# Shaping a minibinder against the F5/8 type C domain of mouse EDIL3

The target was an F5/8 type C domain of mouse EGF-like repeat and discoidin I-like domain-containing protein 3 (EDIL3).

Target sequence: CSEPLGMKSGHIQDYQITASSVFRTLNMDMFTWEPRKARLDKQGKVNAWTSGHNDQSQWLQVDLLVPTKVTGIITQGAKDFGHVQFVGSYKLAYSNDGEHWMVHQDEKQRKDKVFQGNFDNDTHRKNVIDPPIYARFIRILPWSWYGRITLRSELLGC

The starting binder, a helical protein of 75 residues, had this sequence: SILEEFLRRFRAVLAWAFGDPARQARLQREFERFARVELRKGNYDGLSARQRNKLFERLVKKFLKENGLYDEIVQ

The site lay almost entirely in loops. Target residues R24 to F31 mixed the hydrophobic L26, M28, M30 and F31 with polar and charged neighbours, while K45, V46, F81 and the strand residue D80 supplied further surface. Binder helix 1 lay against target L26, F31 and F81, helix 3 ran past M28, D29 and M30, and helix 4 met M30 and F31.

All structures and binding effects described here were predicted computationally rather than measured. Each candidate was made from the baseline, meaning the best design up to that point, and compared with it. Mutations always refer to the binder.

## The starting contacts of helices 1, 3 and 4

The first candidate carried V13F/E57D/V74S. Binder V13 had rested against target L26 and F31, and V74 against M30, while E57 had hydrogen-bonded to the target backbone at D29 and M30. Predicted affinity decreased. The binder could not be placed reliably, so the loss could not be traced to a particular contact.

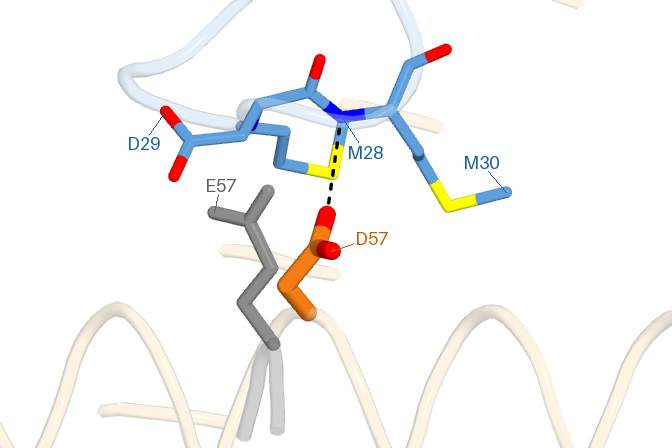
E57D beside target M28, D29 and M30, with the old side chain gray, the new one orange and target residues blue. Each close-up shows one of several predicted models, with close polar atoms joined by dashes; some don't hold up in repeat predictions, and the text doesn't count them.

W16M/V60M/I73Q altered three hydrophobic positions. Binder W16 had sat among target T25, L26, F31, K45, V46 and F81, with a hydrogen bond to D80; V60 had touched target M28 and M30, and I73 target F31. This candidate scored below the baseline. Its binding geometry was uncertain, although removing an aromatic ring and making a nonpolar contact polar may both have weakened the packing.

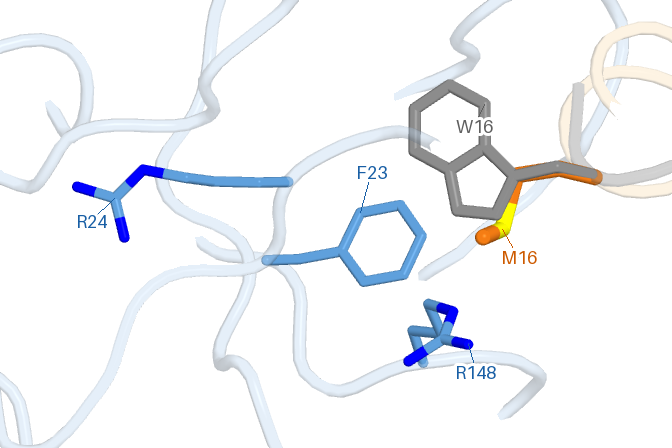
W16M with target F23, R24 and R148, the old binder overlaid on the new pose.

In W16F/A17Y/K61Q, the same tryptophan changed together with binder A17, whose backbone had hydrogen-bonded to target K45, and K61, which had only grazed target M30. Predicted affinity was lower, and no dependable arrangement emerged. A tyrosine might have been too bulky where the backbone approached the target so closely.

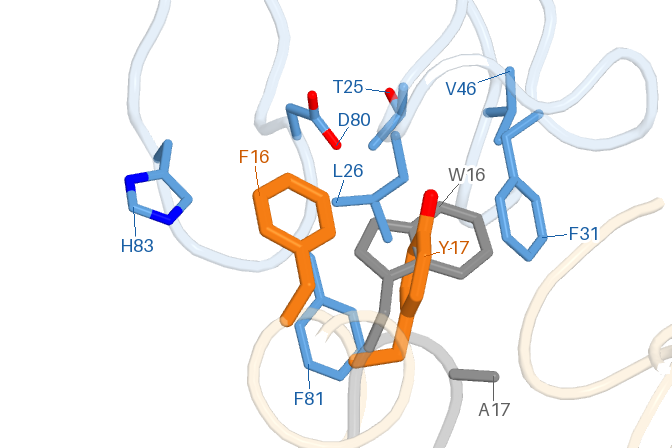
W16F and A17Y among target T25, L26, F31, V46, D80 and F81.

V13F/W16F/A17Y was confined to helix 1, on the face that had met target L26, F31, K45 and F81. It was predicted to bind worse, and the starting design remained the baseline. With no trustworthy model of the complex, crowding by the new rings at positions 13 and 17 was only a possible explanation.

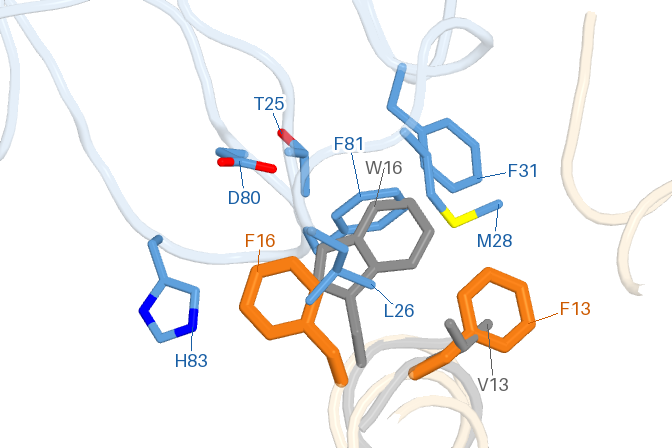
W16F and V13F near target L26, M28, F31 and F81, the old binder overlaid on the new pose.

W16F/I73V shortened two binder side chains that had both touched target F31. Predicted affinity increased greatly, and this candidate became the baseline. F16 kept the contacts with target T25, F31, K45, V46 and F81, giving up L26 and the hydrogen bond to D80, while V73 still reached F31. Smaller hydrophobic groups may have let the helices settle better around F31, though neither mutation was tested alone. The earlier losses involving W16F therefore probably owed more to the accompanying mutations.

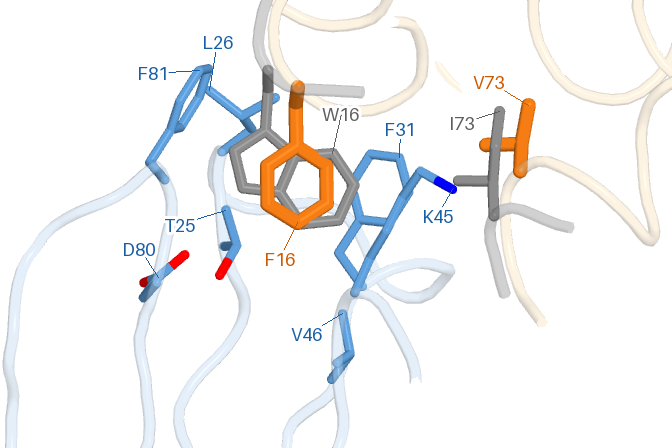
W16F and I73V among target T25, L26, F31, K45, V46, D80 and F81.

## Helix 3 and its surroundings along the methionine loop

A15Y/F16T/E57R replaced binder A15, which had touched target F81, the neighbouring F16, and E57, still bonded to the target backbone at D29 and M30. The modelled interface deteriorated sharply, leaving no well-defined complex. Threonine probably could not fill the space of an aromatic ring, but the two enlarged side chains may also have interfered.

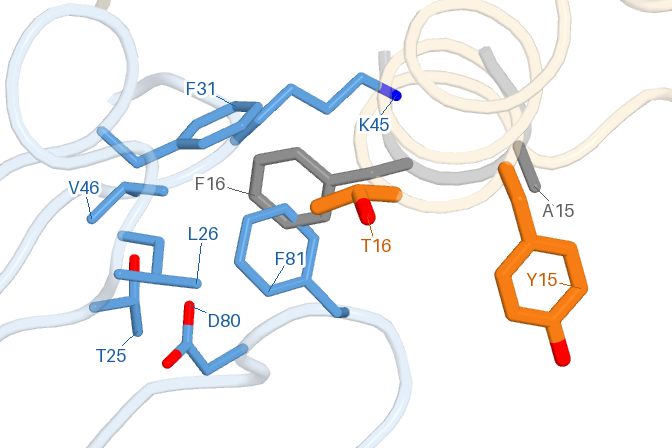
F16T and A15Y with target T25, L26, F31, K45, V46, D80 and F81.

Of the binder residues changed in Q24R/V37E/N53E/L64F, only N53 had made a steady contact, a hydrogen bond to the backbone of target N27. The candidate scored above the baseline, and all four mutations were carried forward. E53 hydrogen-bonded to N27, and F64 now lay against target M30. Binder Y70 also gained contact with M30, and A17 with target K45, whereas binder R24 and E37 had no consistent partner. Fuller burial of M30 was a plausible source of the gain.

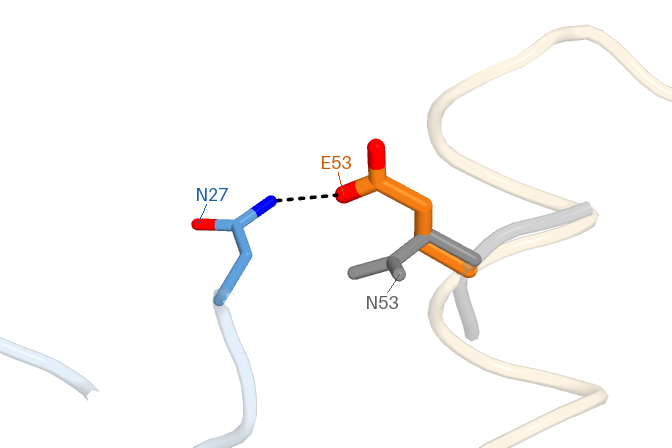
N53E beside target N27.

Next came A12V/E57I/F64E. Binder A12 had touched target L26, E57 had bonded to the loop backbone, and F64 had covered target M30. Predicted affinity was much lower, and the binder's placement was unresolved. Isoleucine cannot form side-chain hydrogen bonds, and glutamate put a charge where a ring had met methionine, so either could have contributed.

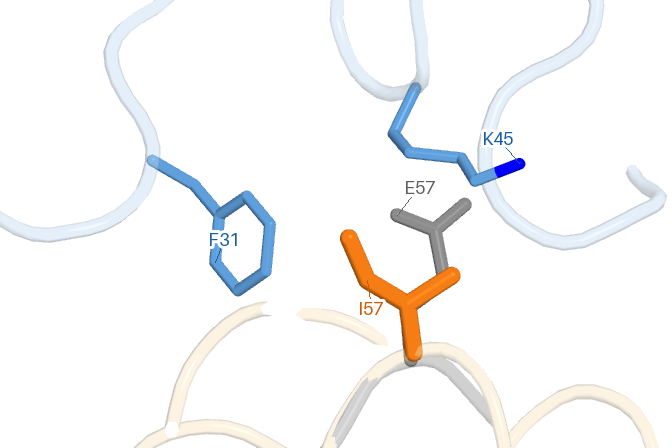
E57I with target F31 and K45, the old binder overlaid on the new pose.

E4A/Q28F/E57N changed two binder positions without steady target contacts, along with E57, whose hydrogen bonds had held it near the like charge of target D29. The modelled interface improved, making this the new baseline. N57 bonded to the backbone of target N27 and D29 and touched M28, while binder A4 and F28 remained without steady contacts. Elsewhere, F16 regained target L26 and E53 formed a salt bridge with target R24, although A17 eased away from target K45 and K61 from M30. A neutral amide may have relieved repulsion while preserving backbone bonding, but its effect was not isolated.

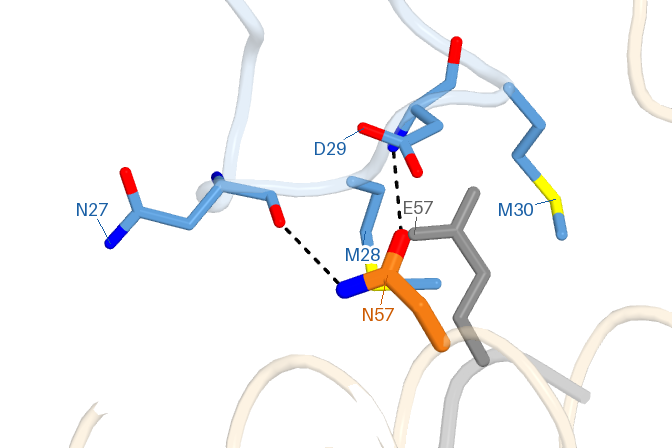
E57N beside target N27, M28, D29 and M30.

## The surface around target K45 and F31

A17Y/V74W enlarged binder A17, by then only brushing target K45, and V74, which had rested on target M30. This candidate was predicted to bind far worse. No reliable contacts could be read, but every candidate containing A17Y had lost ground, consistent with limited room there. The tryptophan could equally have crowded M30.

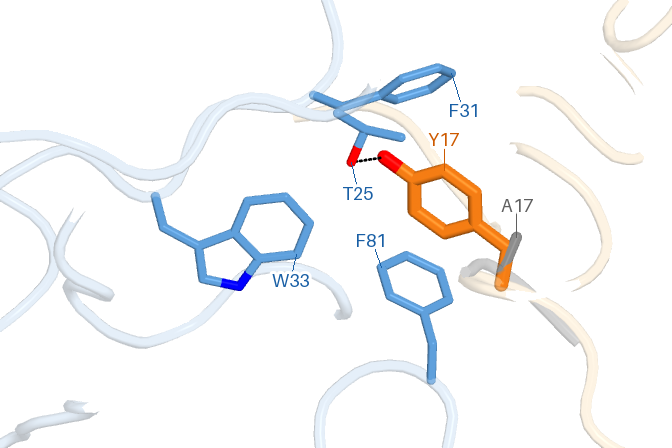
A17Y with target T25, F31, W33 and F81, the old binder overlaid on the new pose.

F16W/A17V/N57E/V73L restored two starting residues and enlarged two others. Binder F16 and V73 had shared target F31, A17 had bordered target K45, and N57 had bonded to the loop backbone. Predicted affinity decreased steeply, with no credible binding geometry. Extra bulk near F31 and K45, together with the return of negative charge near target D29, offered a possible explanation.

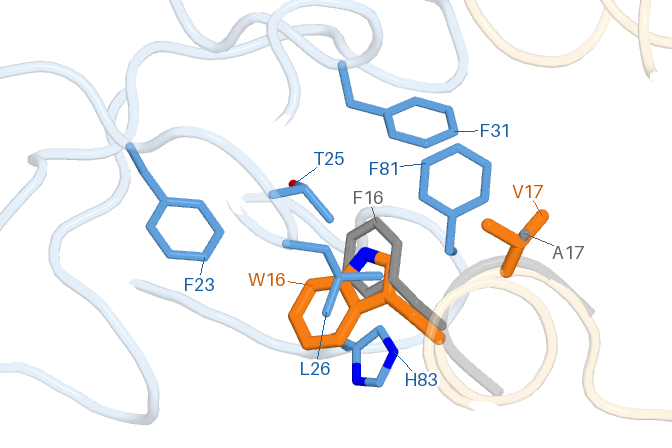
F16W and A17V near target T25, L26, F31 and F81, the old binder overlaid on the new pose.

## Packing around target M28 and M30

K61I/V74S changed two neighbours of target M30, which binder K61 had scarcely reached and V74 had contacted directly. The candidate scored below the baseline. I61 did meet M30, but S74 hardly touched it, V60 lost it, and V73 lost target F31. Although E53 gained contact with target N27, the new packing apparently failed to make up for the loosening around helix 4.

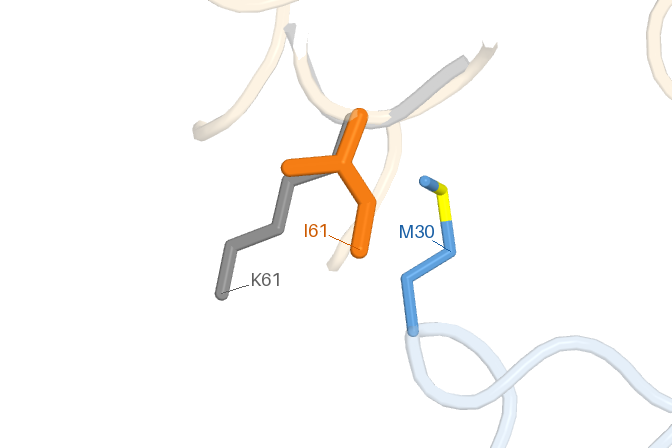
K61I beside target M30.

In V60H/F64V, both original binder residues had lain against target M30, and V60 also against M28. Predicted affinity was far lower. The complex could not be modelled with confidence, but a larger, polar histidine and the removal of a phenyl ring would both be expected to disturb the nonpolar cover over these methionines.

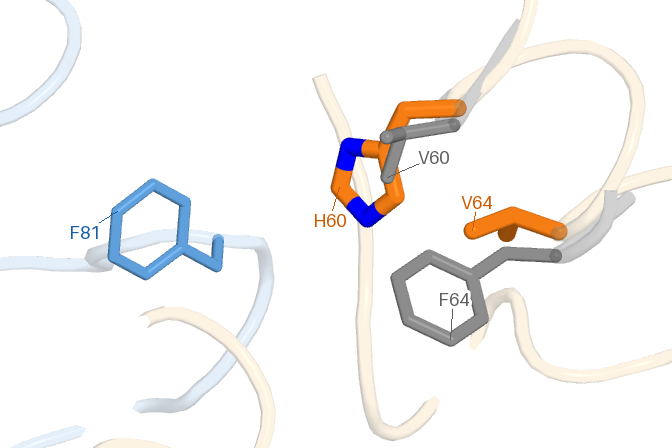
V60H and F64V with target F81, the old binder overlaid on the new pose.

V13F/E53Q/K61Y/Y70I spanned three helices. Binder V13 had touched target M28 and F31, E53 had paired with target R24, and Y70 had met target M30, which K61 only skimmed. The modelled interface deteriorated severely, and no convincing placement remained. All candidates with V13F had fared worse, suggesting a tight space, although removing the charge at 53 or the ring at 70 may also have mattered.

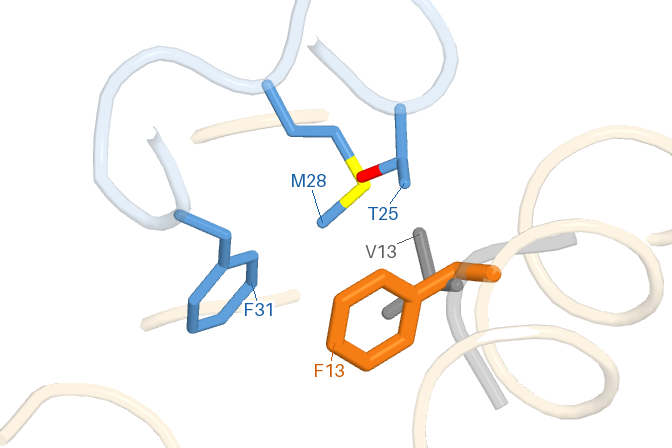
V13F with target T25, M28 and F31, the old binder overlaid on the new pose.

F56M/Q75K replaced binder F56, which had leaned on target M28, and the terminal Q75, which had shared a backbone-to-backbone hydrogen bond with target K45. Predicted affinity decreased. K75 kept that bond, which needs no particular side chain, and N57 gained contact with target D29, but M56 made only a glancing contact with M28. Lost aromatic packing was a likely cause, although a cost from the added positive charge could not be excluded.

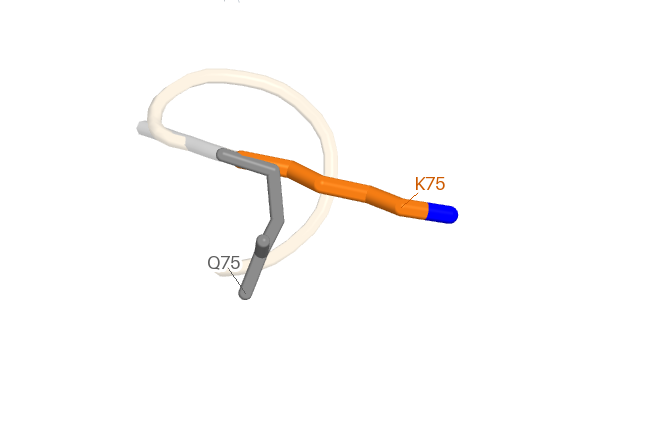
Q75K, with no target residue close enough to be drawn.

## Aromatic and polar contacts across the site

F16W/E53Q/N57E/V73L altered the binder's two contacts from F16 and V73 to target F31, its salt bridge to target R24, and its hydrogen bonds to the target backbone at N27 and D29. It scored far below the baseline. W16 recovered the bond to target D80 but lost L26, Q53 bonded to the N27 backbone instead of pairing with R24, E57 again sat near the like charge of D29, and L73 left F31, merely brushing K45 and V46.

Binder A17 gained a backbone hydrogen bond to target K45, and K54 a salt bridge with target D29. However, A12 lost target L26, V60 lost M30, and E72 lost its backbone bond to K45. The added polar contacts seemingly could not offset poorer packing and renewed repulsion, though no single mutation could be blamed.

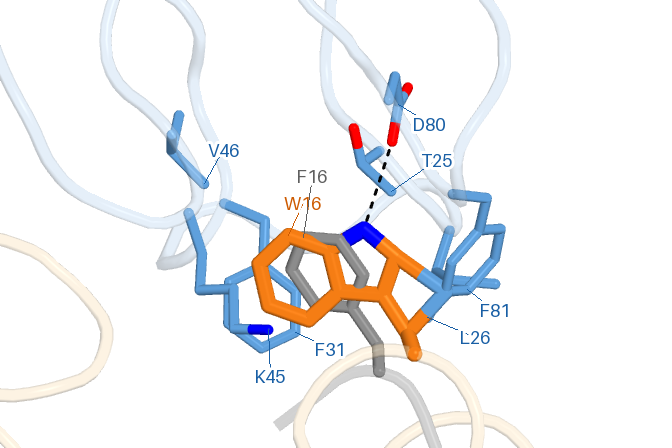
F16W among target T25, L26, F31, K45, V46, D80 and F81.

## The interface as a whole

The best design overall carried E4A/W16F/Q24R/Q28F/V37E/N53E/E57N/L64F/I73V. Its interface was modelled with confidence, and its predicted affinity was far higher than that of the starting binder.

Final sequence: SILAEFLRRFRAVLAFAFGDPARRARLFREFERFAREELRKGNYDGLSARQREKLFNRLVKKFFKENGLYDEVVQ

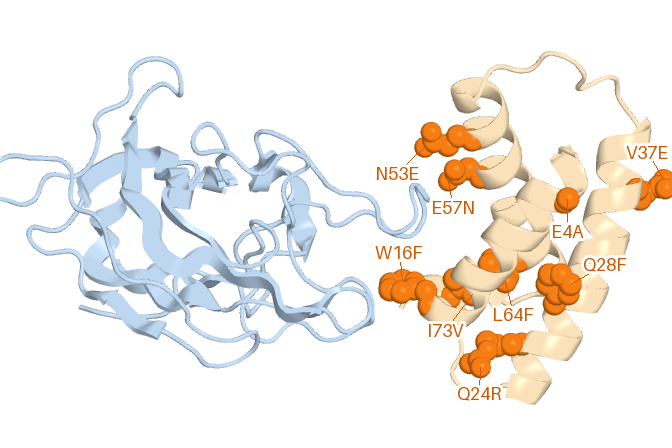
The final complex, with the target pale blue, the binder pale orange and side chains that differ from the start as orange spheres.

The predictions favored a closely fitted hydrophobic surface. On helix 1, this meant phenylalanine at 16, lying among target T25, L26, F31, K45, V46 and F81, flanked by small residues at 12, 13, 15 and 17. Binder V13 and V73 shared target F31. The target's methionines were best covered by a mixture of rings and valines, with binder F56 and V60 on M28, and V60, F64, Y70 and V74 on M30.

The favored polar contacts were a neutral asparagine at binder position 57, bonded to the target backbone at N27 and D29, and a glutamate at 53, paired with target R24. The backbone of binder E72 and Q75 held target K45.

Because mutations always came in groups, the features to avoid remained inferences. The predictions disfavored combinations that added bulk at binder positions 13 or 17, removed the ring at 16, 56 or 64, put polar groups at 60, 64 or 74, or returned a negative charge to position 57 beside target D29.